Interviewer: The binder covers a mostly helical surface of a RusA family crossover junction endodeoxyribonuclease from Micrococcaceae, where a tryptophan and a leucine lie among charged side chains.

The target sequence is: MIKFFVSGNPAPQGSKNTSAQKRKGVYTGKVNVYESSKALKPWRELVTWHARRHKQATPLDGPLVLTVEFFLLKPATTKYPEYPIGTPDTDKLLRAIGDALTQAGLVADDARFVDVHASKRWAIDRPGARIQIGEIGEGP

The starting minibinder, 66 residues long, is: DEEDEDDEALRQLFRAMAESAREFIREDPDVEEILEFARETFPEDNPRYRRLYRRMERIVRRLARQ

Modelled complex:
């Protein structure tokens, strides 16, 4: 069981820029999924940095269970004070985590996750993500 | 300006990594492994990232001596 917390502001991946590869005025001539948030890359690199601490001799390659709890900073003006039911979407937050875990060399491929559990809540103390990785059958 | 926003994002990332480096050293003081990981985030072949890497290296080595 690998468990760690990344303090920071979770950022979503892959949601806003599928038709535009014109960041900083450059056109590529084809449609790609592109990271649209200035906050995504720093967040993903921070998660990667934490995940590298848990790297094994080879990436985890067995059937894996991923659990991620997102704690989001609550805006003073939110219409949703109890649960964060606005954007960002939980699945897009999760995408950034999966890519960071692969980038860190901690897991061989996102395809190895046979069970995925994700939640988002307003942060009480500090925003961030709690990440747990286990093999199938280890349980929470 | 976008360059100013990018600089702020890198500064925030650097600070967060430096904060967690204290915990990394406390748990496992393998300095060279930590610096290898830092180099992946701040590759030395880019002058801007090279400066950040060198600053992180100084921090990590100082923490390890304590």

How do they meet?

Designer: Every structure and binding effect here is computed, and none is measured. The binder's first two helices gather around target Trp49. Helix 1 also covers target Lys38, Pro42, Glu45, Leu46, His50 and Arg53, while helix 2 meets Arg52. Each trial changes the binder and is compared with the baseline, the best design so far.

Interviewer: Take serine 20 to asparagine, in helix 1, where the serine hydrogen-bonds to target Trp49. Good idea or bad idea for binding?

Designer: Bad idea; predicted binding drops sharply. No reliable binding arrangement emerges, perhaps because the longer amide cannot fit where the small hydroxyl does.

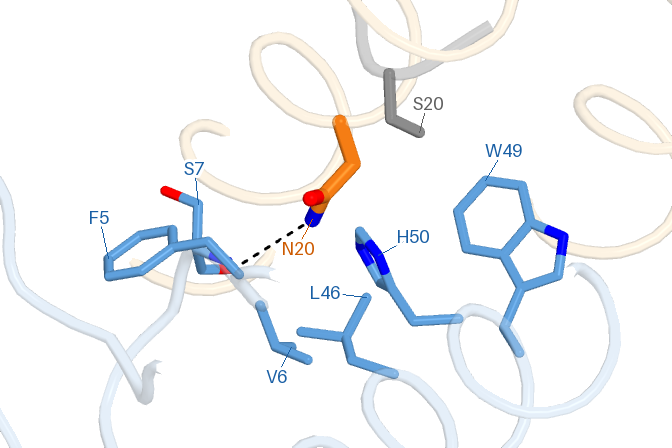
Serine 20 to asparagine, with the old side chain gray, the new one orange, and target Phe5, Val6, Ser7, Leu46, Trp49 and His50 blue. Here and below, any dashes link polar atoms that lie close in one sampled model; only those that persist from model to model count as bonds in the text.

Interviewer: Binder Glu40, in helix 2, lies against target Arg52 and forms a salt bridge with it. After glutamate 40 to serine, does the binder bind more or less avidly?

Designer: Less avidly, the prediction suggests. Serine makes no lasting contact, and the binder shifts. Its Ser20 trades target Trp49 for His50, and its Glu19 pairs with target Arg126. Serine is probably too short to hold Arg52.

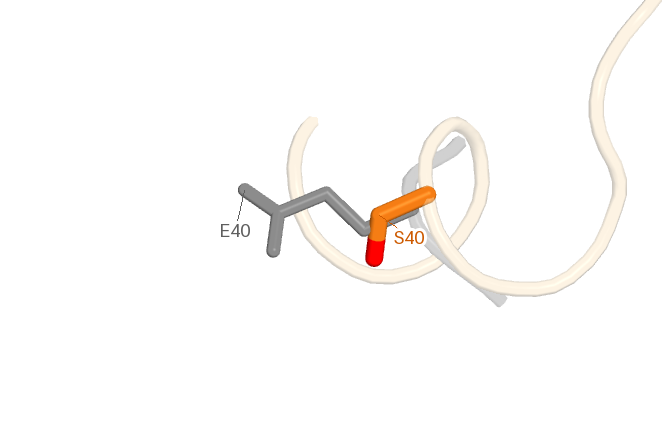
Glutamate 40 to serine, with the old binder overlaid on the new pose and no target residue near enough to draw.

Interviewer: Next door, binder Thr41 hydrogen-bonds to target Arg52. Does threonine 41 to asparagine make a poorer binder than the baseline?

Designer: Yes, a poorer one, as modelled. Asparagine only grazes target Glu45, and the binder moves, lifting its Leu13 off target Glu45 and Leu46. Threonine may help set the docking position.

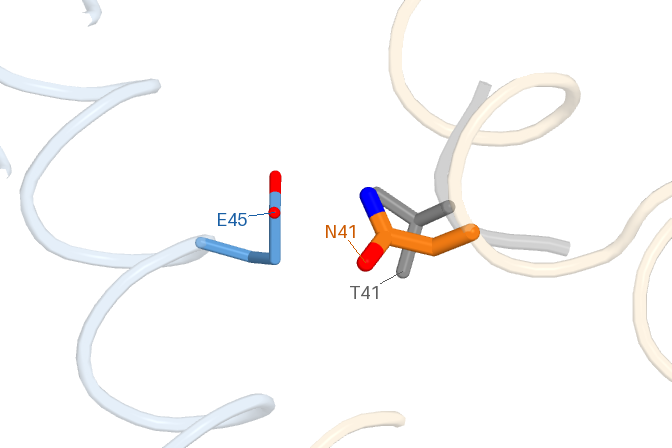
Threonine 41 to asparagine beside target Glu45, with the old binder overlaid on the new pose.

Interviewer: Binder Glu27, in helix 1, just brushes target Arg53. How does glutamate 27 to asparagine change affinity?

Designer: It probably lowers it, by the prediction. Asparagine finds no stable partner, binder Ser20 switches from target Trp49 to His50, and binder Glu40 loses its packing against target Arg52. A negative charge near Arg53 may help even with little direct contact.

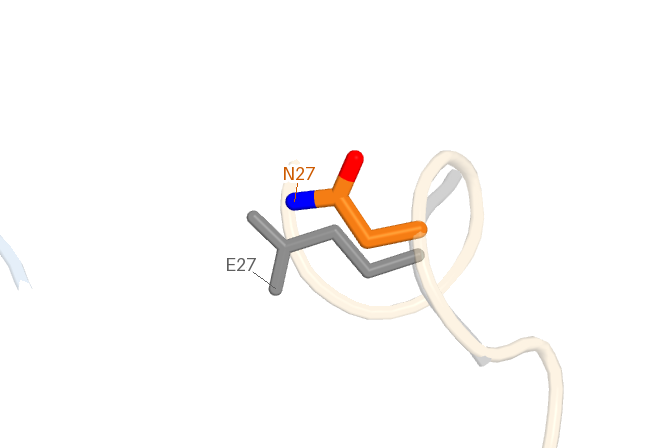
Glutamate 27 to asparagine, with the old binder overlaid on the new pose and no target residue within drawing range.

Interviewer: Binder Ala38, in helix 2, rests against target Trp49. Is alanine 38 to arginine a good idea or a bad one?

Designer: A bad one; computed binding falls steeply, with no dependable placement. A long, charged side chain likely has no room against the tryptophan ring.

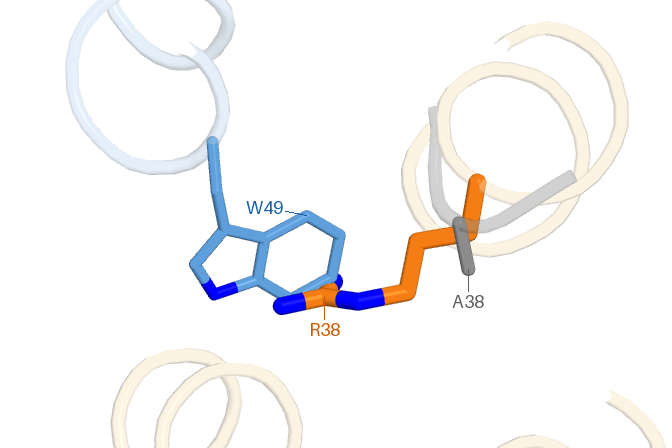
Alanine 38 to arginine, overlaid on the earlier pose beside target Trp49.

Interviewer: Back to binder Ser20 and its hydrogen bond to target Trp49. After serine 20 to alanine, is binding more or less avid?

Designer: Less avid in the prediction, and the docking is uncertain. Alanine lacks the hydroxyl but costs less than asparagine does, suggesting that both small size and hydrogen bonding matter.

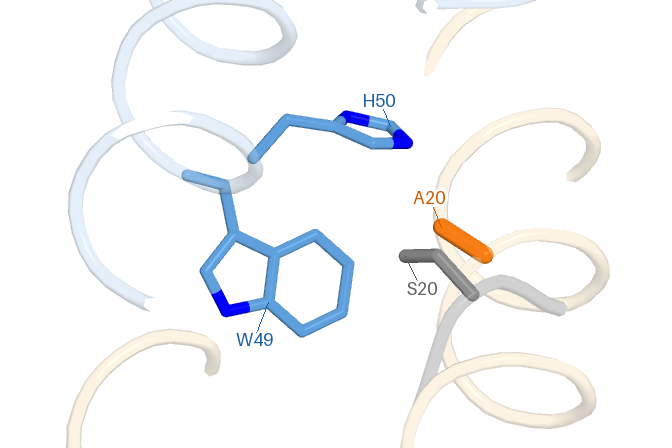
Serine 20 to alanine, with target Trp49 and His50.

Interviewer: Binder Leu13, in helix 1, nestles against target Pro42, Glu45 and Leu46. Is the leucine 13 to phenylalanine variant a poorer binder?

Designer: Yes, it is predicted to be far poorer, with no convincing complex. Both side chains are hydrophobic, so the ring's size or shape is the likely problem.

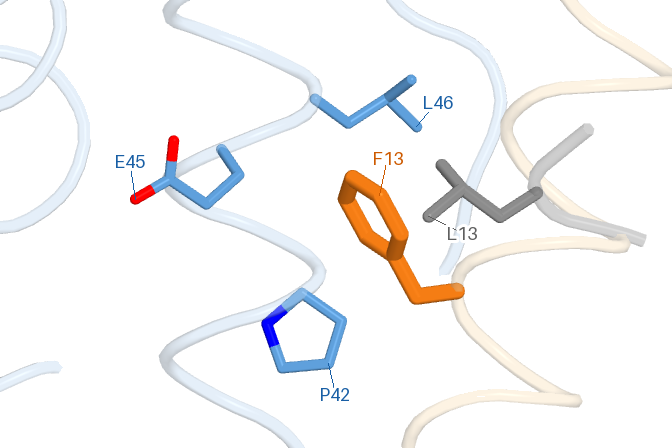
Leucine 13 to phenylalanine, with target Pro42, Glu45 and Leu46.

Interviewer: Binder Glu40 still has its packing and salt bridge with target Arg52. What does glutamate 40 to isoleucine do to affinity?

Designer: It is expected to raise it, and this becomes the baseline. Isoleucine gives up the salt bridge but still lies against Arg52. Considering serine's result, covering the arginine's hydrocarbon stretch seems more useful than matching its charge.

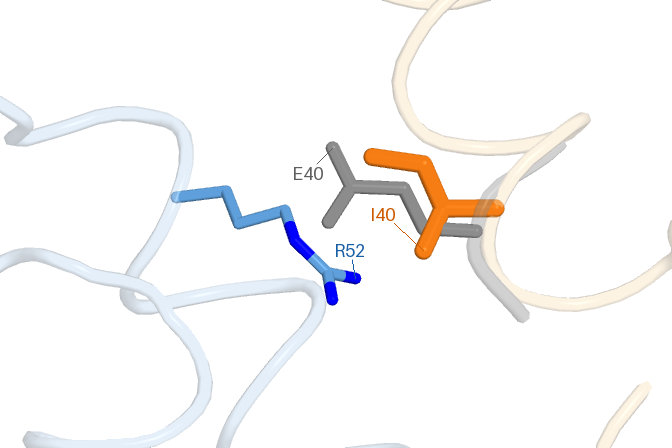
Glutamate 40 to isoleucine, with target Arg52.

Interviewer: In this baseline, binder Thr41 only skims target Glu45 and Arg52. Threonine 41 to glutamine: good idea or bad?

Designer: Bad; modelled binding drops a long way, and the placement is unreliable. Such light contacts don't explain the loss, though both amides losing suggests that threonine's compact, branched shape matters.

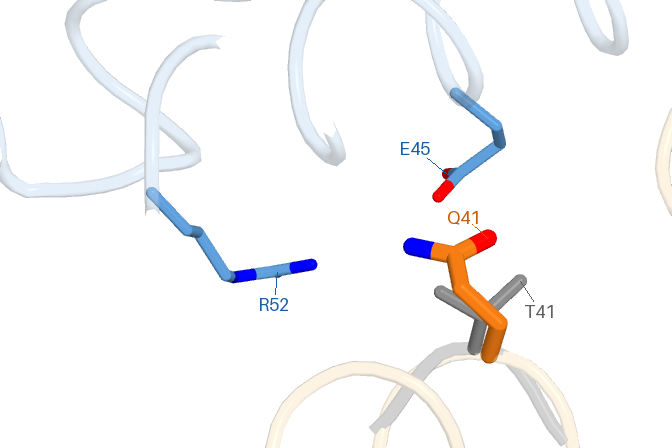
Threonine 41 to glutamine, overlaid on the earlier pose beside target Glu45 and Arg52.

Interviewer: Binder Met17, in helix 1, meets target Trp49 through packing and a backbone hydrogen bond. Binder Asp28, in a loop, has a backbone hydrogen bond with target Arg53. With methionine 17 to tyrosine and aspartate 28 to glutamine together, is binding more or less avid?

Designer: Much less avid, as computed, with no clear docking. Tyrosine might crowd Trp49, but this trial cannot separate the two changes.

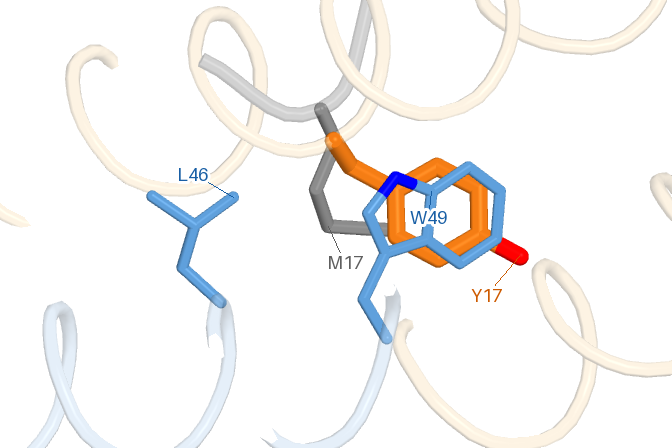
Methionine 17 to tyrosine, overlaid on the earlier pose beside target Leu46 and Trp49.

Interviewer: Binder Phe24, in helix 1, covers target Trp49, His50 and Arg53, with a backbone hydrogen bond to Arg53. Binder Ala38 also touches Trp49. Do phenylalanine 24 to glutamine and alanine 38 to glutamine together make a poorer binder?

Designer: Yes, a far poorer one by prediction, without a trustworthy arrangement. Lost aromatic packing, crowding at position 38, or both could be responsible.

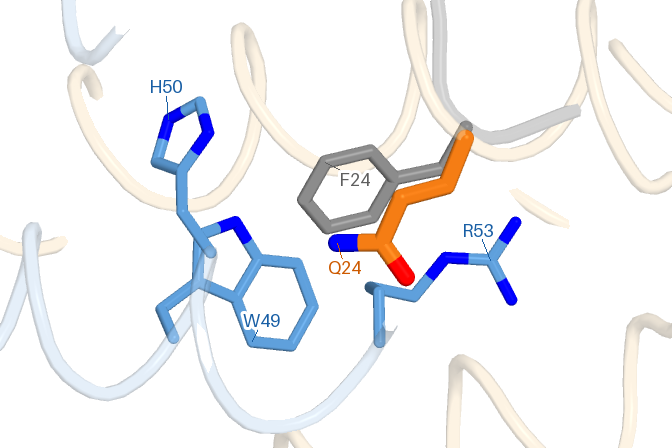
Phenylalanine 24 to glutamine, overlaid on the earlier pose beside target Trp49, His50 and Arg53.

Interviewer: Return to binder Leu13, against target Pro42, Glu45 and Leu46. How does leucine 13 to tryptophan affect affinity?

Designer: It probably lowers it greatly, and the modelled binder finds no assured position. Like phenylalanine, tryptophan seems too bulky here.

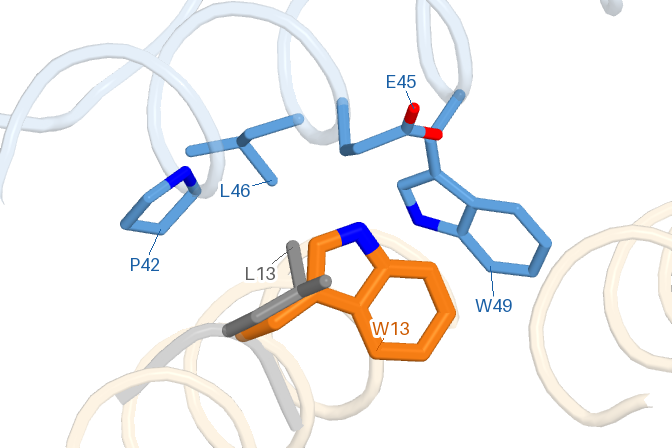
Leucine 13 to tryptophan, overlaid on the earlier pose beside target Pro42, Glu45, Leu46 and Trp49.

Interviewer: What about methionine 17 to phenylalanine alone, at that contact with target Trp49? Good idea or bad?

Designer: Bad; predicted binding is much weaker, and the complex is uncertain. Flexible methionine may mould itself to the tryptophan in a way a rigid ring cannot.

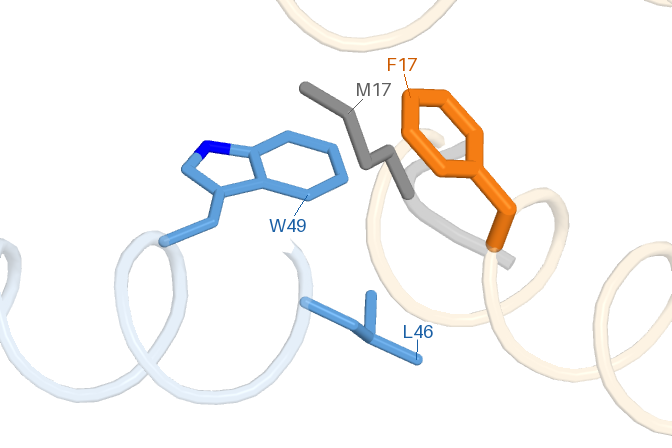
Methionine 17 to phenylalanine, with target Leu46 and Trp49.

Interviewer: Now leucine 13 to tyrosine with isoleucine 40 to tyrosine. The leucine touches target Pro42, Glu45 and Leu46, and the isoleucine touches Arg52. Does the variant bind more or less avidly?

Designer: Far less avidly, it seems from the prediction, which gives no credible docking. That fits the other rings at position 13, but leaves the effect of tyrosine 40 unknown.

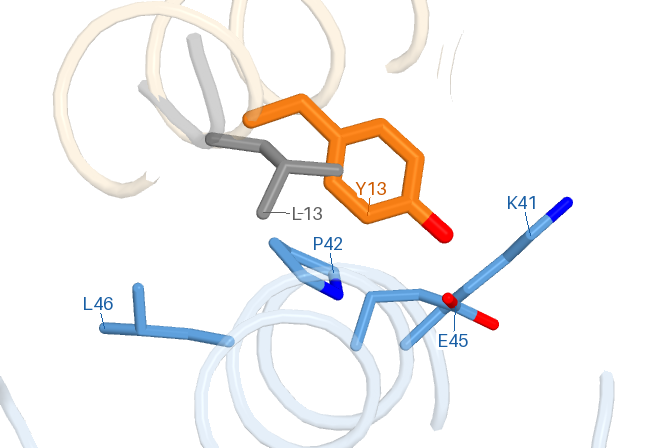
Leucine 13 to tyrosine, overlaid on the earlier pose beside target Lys41, Pro42, Glu45 and Leu46.

Interviewer: Binder Phe37, in helix 2, lies against target Trp49, Arg52 and Arg53, and binder Ile40 against Arg52. Is phenylalanine 37 to leucine plus isoleucine 40 to glutamine poorer than the baseline?

Designer: Yes, it is computed to be poorer. Leucine keeps the same partners, and glutamine both touches and hydrogen-bonds to Arg52. Binder Glu23 and Glu27 gain salt bridges to target Arg126 and Arg53 respectively, while binder Asp28, Glu33 and Ile34 lose contacts with Arg53. These exchanges don't clearly explain the loss, and neither change is isolated.

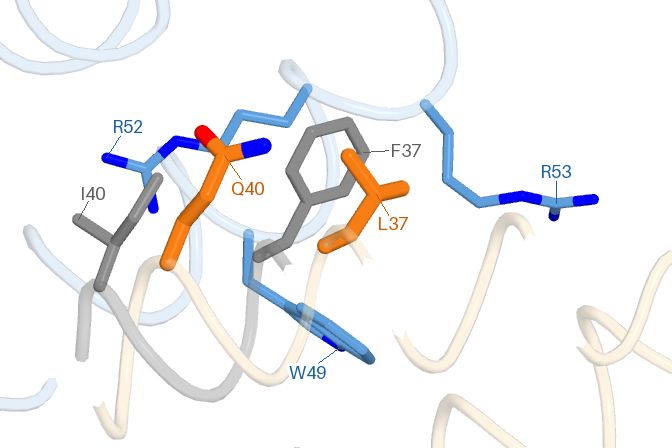
Phenylalanine 37 to leucine and isoleucine 40 to glutamine, with target Trp49, Arg52 and Arg53.

Interviewer: With binder Phe37 again on target Trp49, Arg52 and Arg53, how does phenylalanine 37 to methionine change affinity?

Designer: It raises predicted affinity, so Met37 joins Ile40 in the baseline. Methionine keeps those partners, and binder Glu5 gains contact with target Lys38. Binder Asp28, Glu33 and Ile34 again lose their Arg53 contacts, so those look dispensable. A flexible chain may fit better between the tryptophan and the arginines.

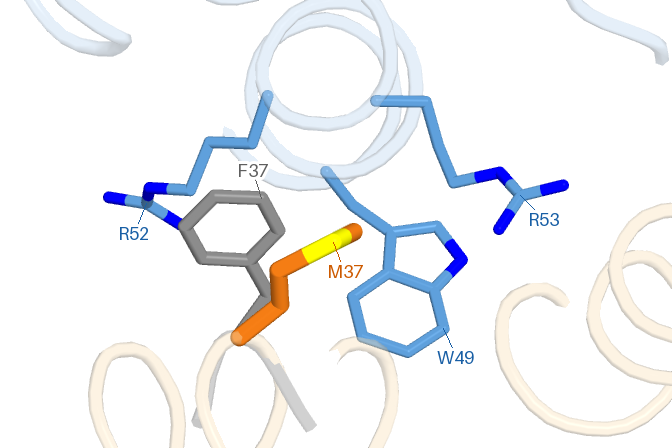
Phenylalanine 37 to methionine, with target Trp49, Arg52 and Arg53.

Interviewer: Binder Asp1, at the chain's tip, has no lasting target contact. Binder Phe24 still covers target Trp49, His50 and Arg53, with its backbone hydrogen bond to Arg53. Aspartate 1 to serine with phenylalanine 24 to tryptophan: good idea or bad?

Designer: Good idea; computed affinity rises, and both changes are kept. Serine also stays clear of the target, while tryptophan covers the same residues without the backbone bond. Its broader ring is a plausible cause, but neither change is tried alone.

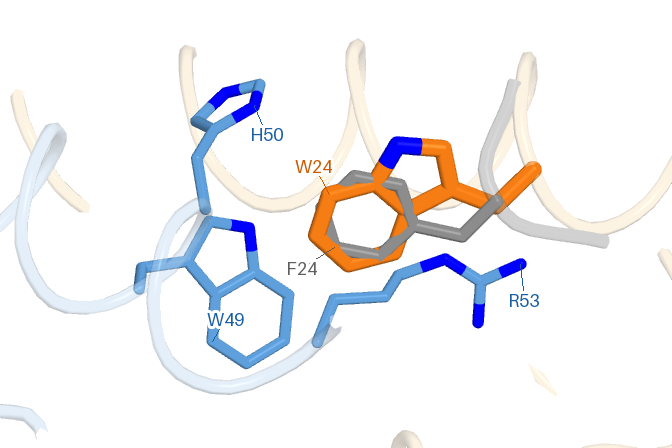
Phenylalanine 24 to tryptophan, with target Trp49, His50 and Arg53.

Interviewer: Which design is best overall?

Designer: That one, with Ser1, Trp24, Met37 and Ile40. It is predicted to bind far better than the start, and its interface is modelled with confidence.

Its sequence is: SEEDEDDEALRQLFRAMAESAREWIREDPDVEEILEMARITFPEDNPRYRRLYRRMERIVRRLARQ

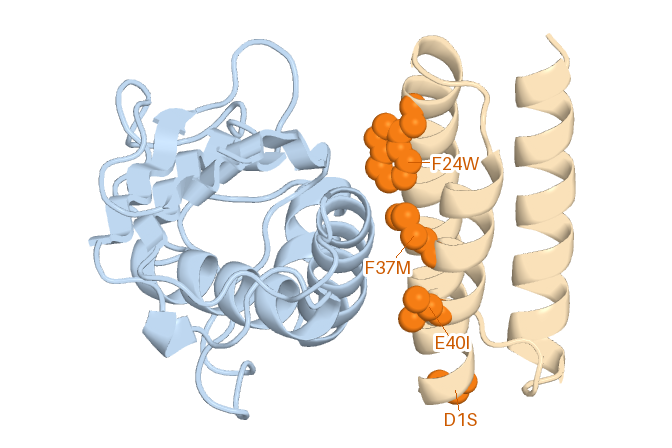
The whole final complex, with the target pale blue, the binder pale orange, and side chains that differ from the start as orange spheres.

Interviewer: So what does this target want from a binder?

Designer: The predictions favor a close fit around target Trp49, supplied by binder Met17, Ser20, Trp24, Ile34, Met37 and Ala38. That means flexible hydrophobic chains at 17 and 37, a small hydroxyl at 20, a small residue at 38 and probably a broad aromatic ring at 24.

Beside that core, binder Leu13 and Ala16 cover target Leu46, and isoleucine at 40 suits target Arg52 better than glutamate or serine does. At the edges, binder Glu5 and Glu23 form salt bridges with target Lys38 and Arg126, though no trial tests them directly.

The predictions also favor keeping binder Glu27 and Thr41, and avoiding aromatic rings at 13 and 17, asparagine or alanine at 20, and long side chains at 38.